# Mutating a minibinder against a capsule polysaccharide biosynthesis protein

The target is a capsule polysaccharide biosynthesis protein from Rhodobacterales.

Target sequence: MNECVTIFLEPEMKASAEAGQHNFLGKVERVLRRGGLDVFYADEAQRHEPFSGCALVHMWEPMTADTLVMRRVYAYPFWAIEASDKRWEWDVARAVFDPETVNGHKAARFANNWCKRMFGEAASSREGYVYVPLQGRISERRSFQAASPLEMIEAVLDADSERPVVIGMHPKEPYSASDIDALEKFEHRFERVTVVMGQMERYLPSCDYVVSQNSGAAFFGYFFGKPAALFGKIDFHHIAANVHDLGVEEALGRVAEMRPDFERYLWWFWQERSINAGRDEADAQIASRFRTAGWIA

Starting binder sequence: SEMLKFELLLEELGEPSDDLTDEEEERHVEEQADFIREYAGEFPEEKAAELKRLLDEEGYEEAYNYFYRIGFLKFYL

Predicted complex (target, then binder):
Amino acid sequence: MNECVTIFLEPEMKASAEAGQHNFLGKVERVLRRGGLDVFYADEAQRHEPFSGCALVHMWEPMTADTLVMRRVYAYPFWAIEASDKRWEWDVARAVFDPETVNGHKAARFANNWCKRMFGEAASSREGYVYVPLQGRISERRSFQAASPLEMIEAVLDADSERPVVIGMHPKEPYSASDIDALEKFEHRFERVTVVMGQMERYLPSCDYVVSQNSGAAFFGYFFGKPAALFGKIDFHHIAANVHDLGVEEALGRVAEMRPDFERYLWWFWQERSINAGRDEADAQIASRFRTAGWIA
Amino acid sequence: SEMLKFELLLEELGEPSDDLTDEEEERHVEEQADFIREYAGEFPEEKAAELKRLLDEEGYEEAYNYFYRIGFLKFYL
Repeated sequence: MNECVTIFLEPEMKASAEAGQHNFLGKVERVLRRGGLDVFYADEAQRHEPFSGCALVHMWEPMTADTLVMRRVYAYPFWAIEASDKRWEWDVARAVFDPETVNGHKAARFANNWCKRMFGEAASSREGYVYVPLQGRISERRSFQAASPLEMIEAVLDADSERPVVIGMHPKEPYSASDIDALEKFEHRFERVTVVMGQMERYLPSCDYVVSQNSGAAFFGYFFGKPAALFGKIDFHHIAANVHDLGVEEALGRVAEMRPDFERYLWWFWQERSINAGRDEADAQIASRFRTAGWIA
Repeated sequence: SEMLKFELLLEELGEPSDDLTDEEEERHVEEQADFIREYAGEFPEEKAAELKRLLDEEGYEEAYNYFYRIGFLKFYL
């Protein structure tokens, strides 16, 4: 009896994969079929209906122990195939980063090329301010957060009495009137506080350090050599000042002076620990994930 | 969502491949260039015009990198 995998996808992604037009899913399908598995595509709305064999979902919580999750790792063409929909539970999150295992010259070229690709000719500088990229639900302390986003802002202002603080609202978040009021009160209470909407590309390259829950902006800050303090759990935590590990005072007290090996980290995190679907070794990386899950030999 | 649509565009464009002959690569590039032209309307007029200028004057690689950057900044963040 042949084993099979059902890949549950949004309608447009499903259509693209079925037409043979999706780069990553084409490679996934090829690897699975070479491993002896039948591959079927289904609408993600059907993921809770009965199915045979293993399943692969896009960003959803796995439905069974034999379900894997695929997810974009912050930018095309980087993917993950993991057993959890929570990035802080991924294999990379549990791994130990050792910069001595990474070639510095290759890492520097990689990081510089990707920074140029994403941000153009933006130069890194330290202009004396803290960048605080916000996400949503700013009054809540969620299970993966050491404090609410509003409490985080208070903590930054308490720990750093000198630097201007730029609080970046996320342009895609539906902030309530009370959220906006709370943020405006920080501007009223502190002349050195500025609240902006979006503009990460303006404020990230020139900040001294980043403070966030677990925003992708903190990850992209690594391309500009920006140390980060993180109040939320995430997969790119290895070189950050993690509040869950250090506590608020220690994390915010050290972050401005941290100088980890950003370039070697970015190579390790993206090129080694994720699947670069734009490179020849992608099939081997995909196969390795399925072997680890026991889906193929 | 607009982010997922943009991500699908990139997956269907793919990365350039050096497995193709020069003639196959040229045809592939023209198809990709037409694909980018079709989706340029998703961007403000100024950026769409710069995409067209790059495709016409600087070449596919320059246009692709600009397309990636303006989409990345618009849809990922």

All structures and binding effects described here are computed predictions, and none has been measured in an experiment.

## 1. Glu15Phe

What happens when Glu15Phe puts an aromatic ring in the loop after the binder's first helix?

Prediction: The mutation is predicted to diminish binding relative to the starting design. Glu15 forms a salt bridge with target Arg117 and touches Gly278. Phenylalanine lies against both and also reaches target Tyr76, Pro77 and Trp114, but the wider contact apparently does not repay the lost charge pair.

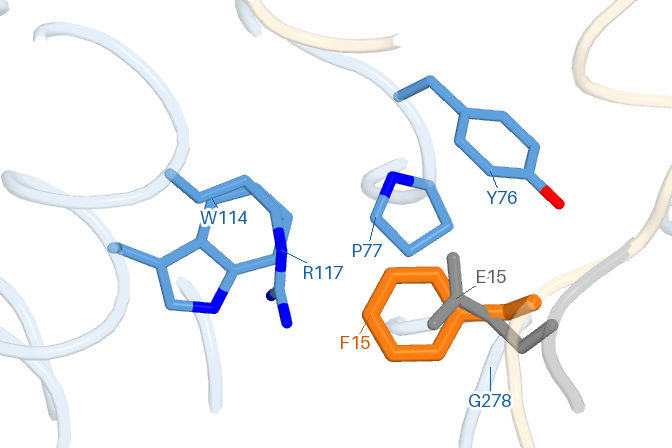
Glu15Phe, with the old side chain in gray, the new one in orange, and target Tyr76, Pro77, Trp114, Arg117 and Gly278 in blue. In every panel, a dashed line is a polar contact in that particular model; the text goes by what most predictions agree on, which may be fewer bonds.

## 2. Leu10Phe

How does the starting design respond to Leu10Phe in helix 1?

Prediction: Predicted affinity falls. Like leucine, phenylalanine rests against target Tyr76 and hydrogen-bonds to it through the backbone. Among other shifts, the binder's own Tyr76 loses contact with target Ala75, so the ring may alter how the binder sits.

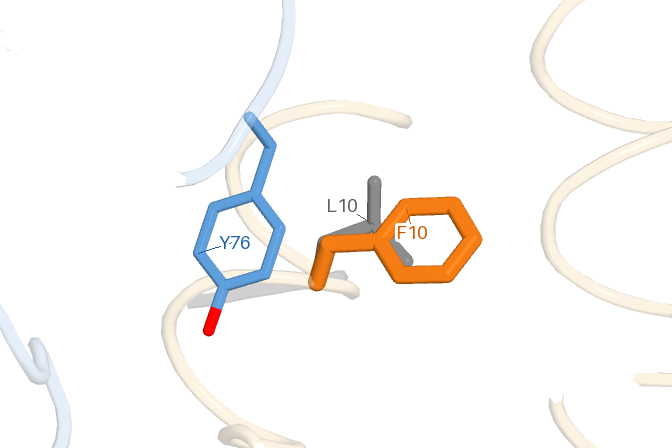
Leu10Phe beside target Tyr76.

## 3. Leu10Trp

What does the larger ring of Leu10Trp do at the same position?

Prediction: The calculation disfavors this mutant, and the starting design remains the running best. The contacts with target Tyr76 persist, while binder Tyr76 again leaves target Ala75. Tryptophan finds no new partner, which suggests that extra bulk has little use here.

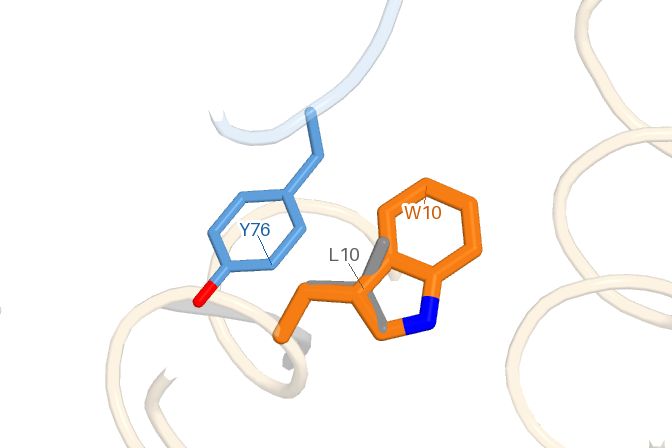
Leu10Trp beside target Tyr76.

## 4. Leu4Glu

Leu4Glu adds a negative charge near the start of helix 1. What follows?

Prediction: Predicted affinity is about the same, and the mutation is not kept. Leu4 only grazes target His58, so there seems little to lose. Glutamate ends up near target Glu10, a like charge, but any repulsion has no clear effect.

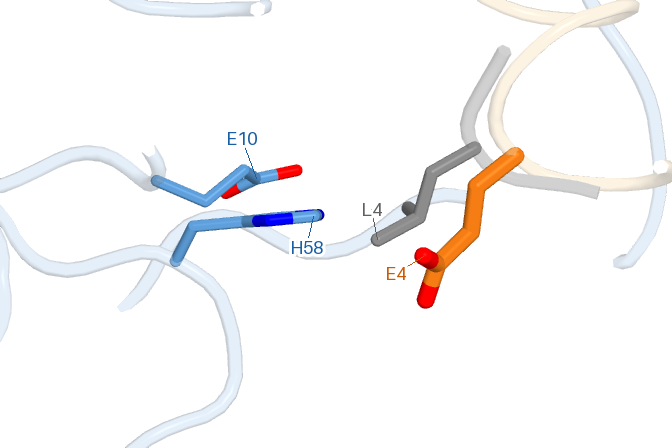
Leu4Glu with target Glu10 and His58.

## 5. Glu15Asn

How does Glu15Asn, which places a short neutral amide in the binder's loop, compare with the running best?

Prediction: It is predicted to diminish binding. The salt bridge to target Arg117 disappears, and asparagine merely brushes target Tyr76, Pro77, Asn276 and Gly278. Binder Glu12 also loses its hydrogen bond to target Ser16. Since aromatic and polar replacements both fall short, glutamate's charge is probably what matters at position 15.

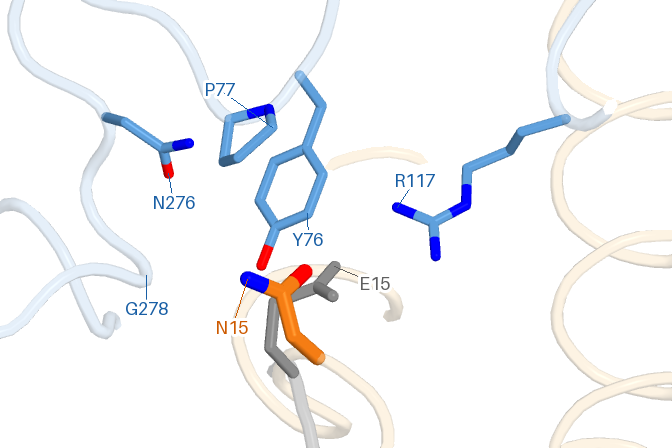
Glu15Asn with target Tyr76, Pro77, Arg117, Asn276 and Gly278.

## 6. Phe72Leu

What is the effect of Phe72Leu, which swaps a ring for a smaller aliphatic side chain in helix 4?

Prediction: Predicted affinity falls, so phenylalanine stays. Its ring spans a hydrophobic patch formed by target Met118, Phe119 and Phe220, whereas leucine reaches only Met118. The patch appears to need a side chain large enough to meet its aromatic residues.

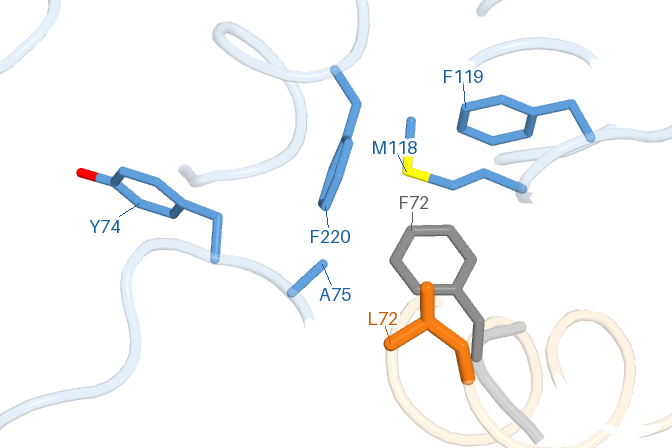
Phe72Leu with target Tyr74, Ala75, Met118, Phe119 and Phe220.

## 7. Glu12Arg

Glu12Arg reverses a charge in the binder's first helix. How does this mutant fare?

Prediction: It is predicted to boost binding and becomes the running best. Glutamate hydrogen-bonds to target Ser16 and leans on Gln21. Arginine gives up Ser16, stays against Gln21 and adds a hydrogen bond between its backbone and that of Gln21. Binder Leu4 also meets target Glu12, and binder Arg69 meets target Gly120. Arginine forms no salt bridge, so the gain may come from better seating of the helix or from removing a negative charge from this acidic stretch.

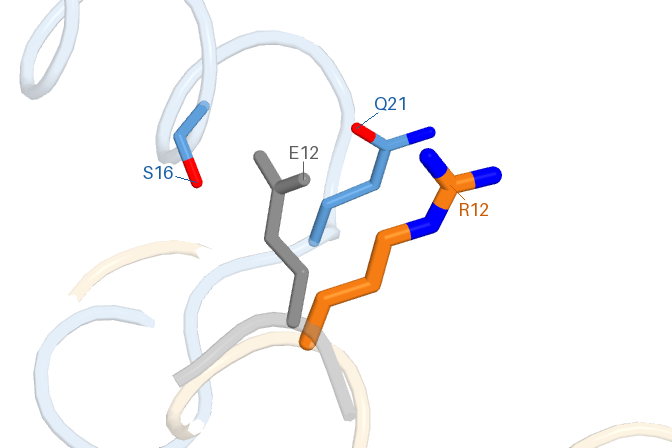
Glu12Arg with target Ser16 and Gln21.

## 8. Asn65Asp

With Glu12Arg carried forward, what does Asn65Asp in helix 4 do?

Prediction: Predicted binding is essentially unchanged, and asparagine stays. Its hydrogen bond to target Arg117 becomes a salt bridge with aspartate. The new pair replaces an existing polar interaction, and a charge costs more to take out of water, which may explain the even trade.

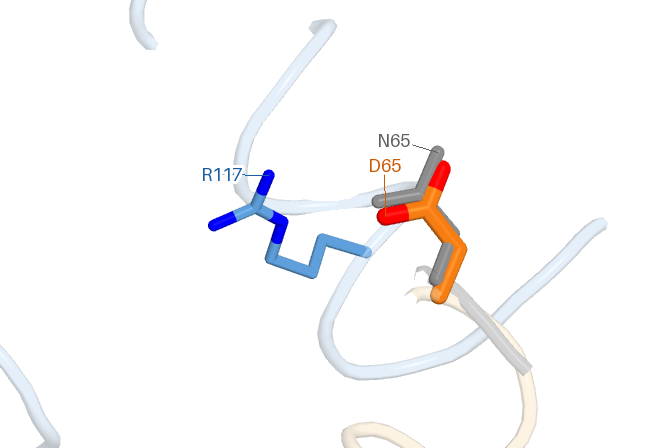
Asn65Asp beside target Arg117.

## 9. Glu61Gln

What comes of neutralizing an acid in helix 4 with Glu61Gln?

Prediction: The calculation has no clear preference, so the running best stands. Glu61 has no lasting contact with the target, and glutamine only skims target Arg117. The position seems too peripheral for this exchange to matter.

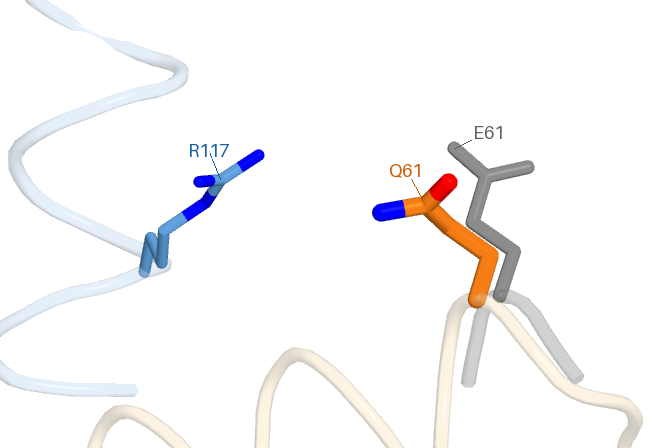
Glu61Gln near target Arg117.

## 10. Leu10Val

Leu10Val shortens a hydrophobic side chain in helix 1. What is the result?

Prediction: Predicted affinity falls sharply. Valine retains both the contact and the backbone hydrogen bond with target Tyr76, but binder Arg12 loses its backbone bond to target Gln21. These contacts do not fully explain so large a drop. Valine branches close to the backbone and suits helices less well than leucine, so it may disturb helix 1. Together with the aromatic mutants, this suggests that leucine's particular size and shape fit the site.

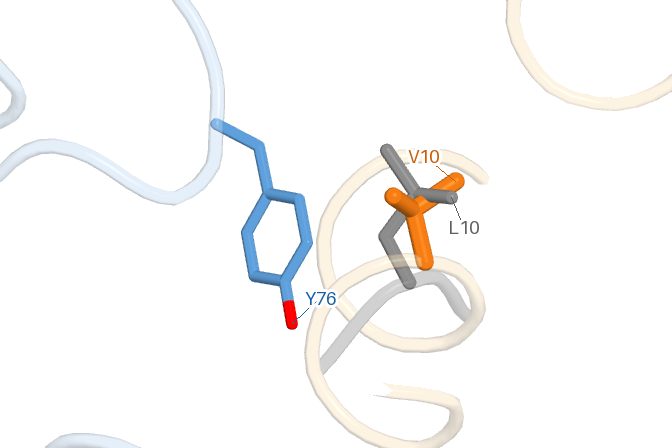
Leu10Val beside target Tyr76.

## 11. Tyr68Met

How does the running best respond when Tyr68Met puts a flexible nonpolar chain in helix 4?

Prediction: The mutant is strongly disfavored by the calculation. Tyr68 nestles against target Tyr76, Trp114 and Arg117 and hydrogen-bonds to the backbone of that Tyr76. Methionine, with neither ring nor hydroxyl, keeps only the Arg117 contact, and binder Tyr64 loses touch with that arginine. Tyrosine probably serves as an anchor by combining a broad surface with a directed polar bond.

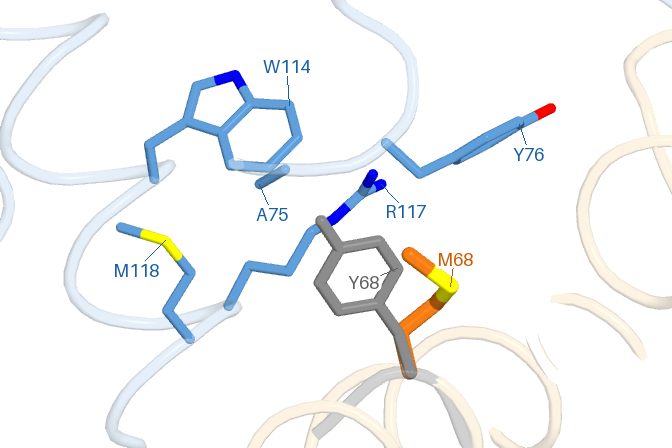
Tyr68Met with target Ala75, Tyr76, Trp114, Arg117 and Met118.

## 12. Arg12Lys

What happens when Arg12Lys exchanges one positive side chain for another in helix 1?

Prediction: Predicted affinity holds steady, and arginine is retained. Lysine makes the same contact and backbone hydrogen bond with target Gln21. The earlier gain therefore seems to need no special feature of arginine, since another long, basic residue serves about as well.

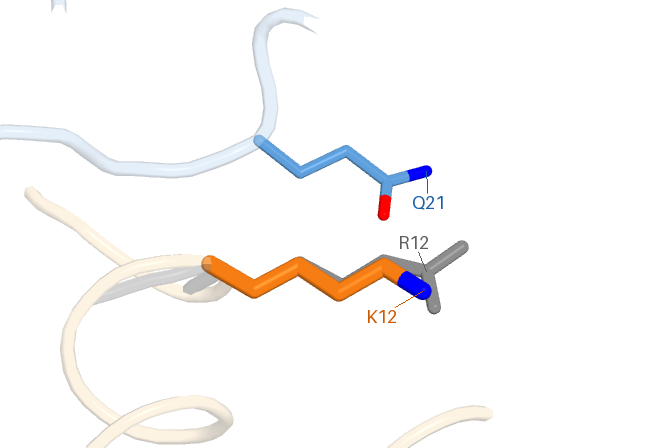
Arg12Lys beside target Gln21.

## 13. Glu11Gly

Glu11Gly removes a side chain from helix 1 altogether. How does it compare?

Prediction: Predicted binding stays about level, and the mutation is not adopted. Glu11 touches target His22 and Tyr76 and hydrogen-bonds to target Trp79 and the backbones of Asn23 and Phe24. Glycine has only a backbone bond to target Tyr76, while binder Leu10 loses its own. Neighbors rearrange too: binder Leu4 meets target Met13, binder Glu7 meets target Tyr76, and binder Leu8 shifts from target Glu12 and Met13 to Ser16. These shifts may compensate, or the polar network may contribute less than its extent suggests.

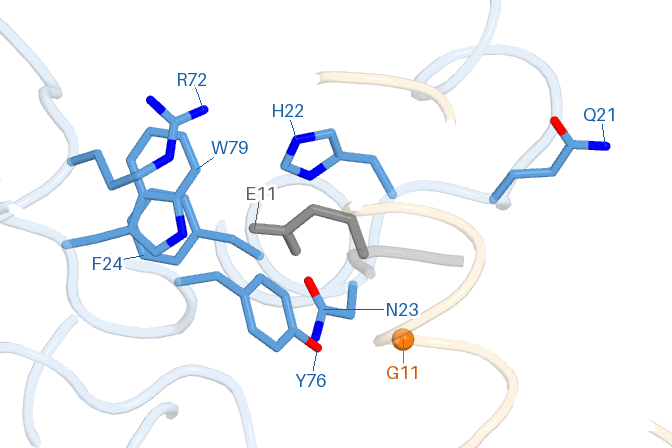
Glu11Gly with target Gln21, His22, Asn23, Phe24, Arg72, Tyr76 and Trp79.

## 14. Tyr68Glu

What does Tyr68Glu, an acid in place of a ring in helix 4, do to the running best?

Prediction: It is predicted to diminish binding. Glutamate forms a salt bridge with target Arg117 but gives up target Tyr76 and Trp114, and binder Tyr64 again parts from Arg117. The charge pair may be why the loss is milder than with methionine, though neither residue makes up for tyrosine.

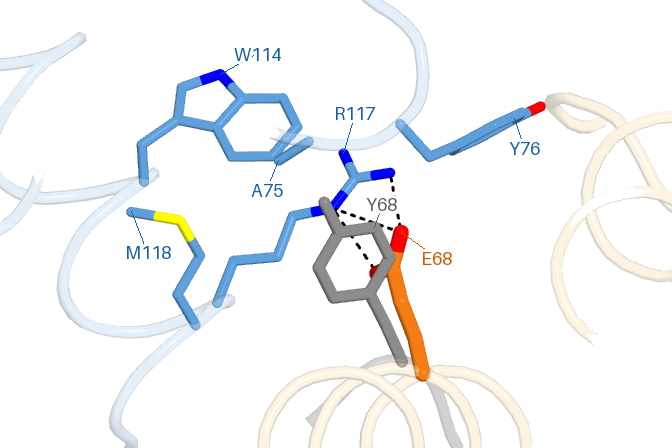
Tyr68Glu with target Ala75, Tyr76, Trp114, Arg117 and Met118.

## 15. Phe43Gly

What follows when Phe43Gly takes an aromatic side chain out of a binder loop?

Prediction: Predicted affinity rises, and this mutant becomes the running best. Neither residue at position 43 is in steady contact with the target, so the effect is presumably indirect. Elsewhere, binder Lys5 gains a salt bridge with target Glu12, and the backbone of binder Phe75 gains a hydrogen bond to target Lys172. Glycine's backbone freedom may let the helices settle differently, but the contacts do not establish this.

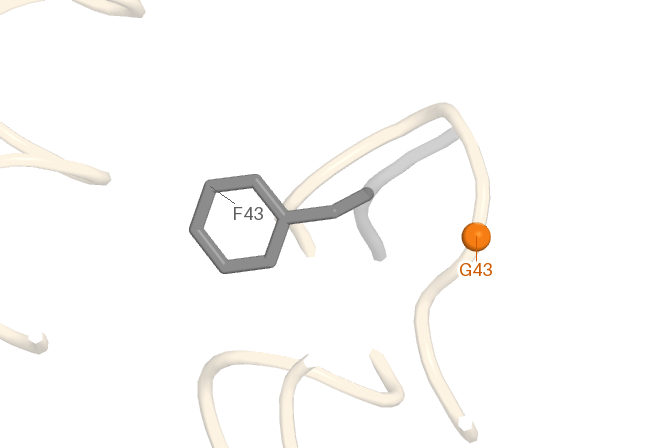
Phe43Gly, with the old binder laid onto the new pose and no target residue near enough to draw.

## 16. Asn65Asp

How does Asn65Asp in helix 4 fare in a binder that carries Glu12Arg/Phe43Gly?

Prediction: Predicted affinity is again about the same, and the mutation is left out. Asparagine touches target Arg117 and hydrogen-bonds to it, while aspartate forms a salt bridge. In both backgrounds, the arginine seems to accept either partner.

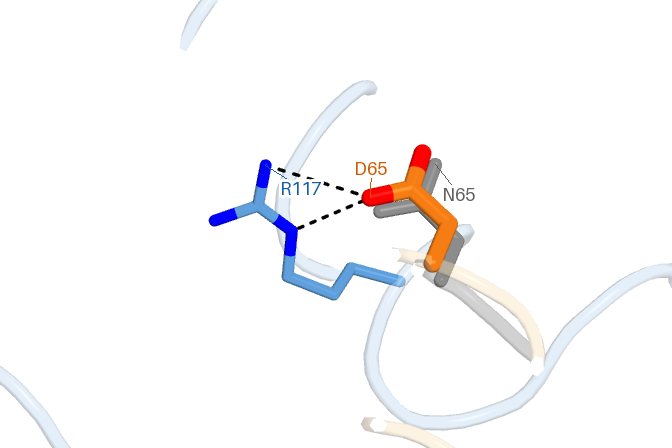
Asn65Asp next to target Arg117.

## The final design and what the target wants

The best design overall is Glu12Arg/Phe43Gly, which the calculation strongly favors over the starting binder.

Final sequence: SEMLKFELLLERLGEPSDDLTDEEEERHVEEQADFIREYAGEGPEEKAAELKRLLDEEGYEEAYNYFYRIGFLKFYL

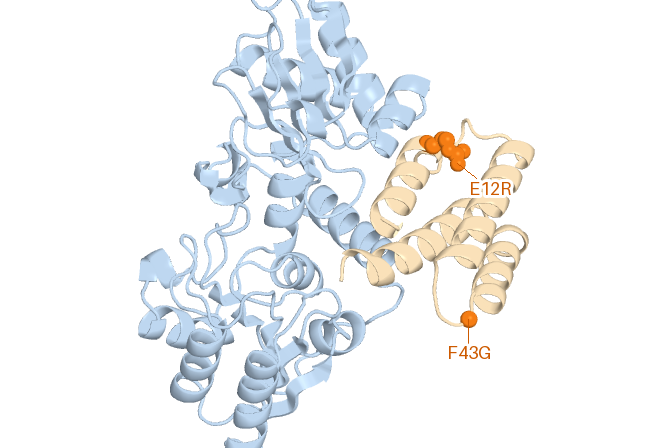
The final complex, with the target in pale blue, the binder in pale orange, and the changed residues, Arg12 and Gly43, as orange spheres.

The predictions favor an interface carried by helix 1, the loop after it, and helix 4. On helix 4, they favor tyrosine at position 68, set against target Tyr76, Trp114 and Arg117, and phenylalanine at 72, covering target Met118, Phe119 and Phe220. On helix 1, they favor leucine at 10 beside target Tyr76 and arginine or lysine at 12 beside target Gln21. In the loops, they favor glutamate at 15 to pair with target Arg117, and glycine over phenylalanine at 43, away from the interface.

The calculation argues against putting phenylalanine, tryptophan or valine at binder position 10, removing the charge at 15, or giving up the rings at 68 and 72. It is largely indifferent to the mutations tried at 4, 11, 61 and 65, so neither an extensive set of contacts nor a new salt bridge is by itself a sign of stronger predicted binding.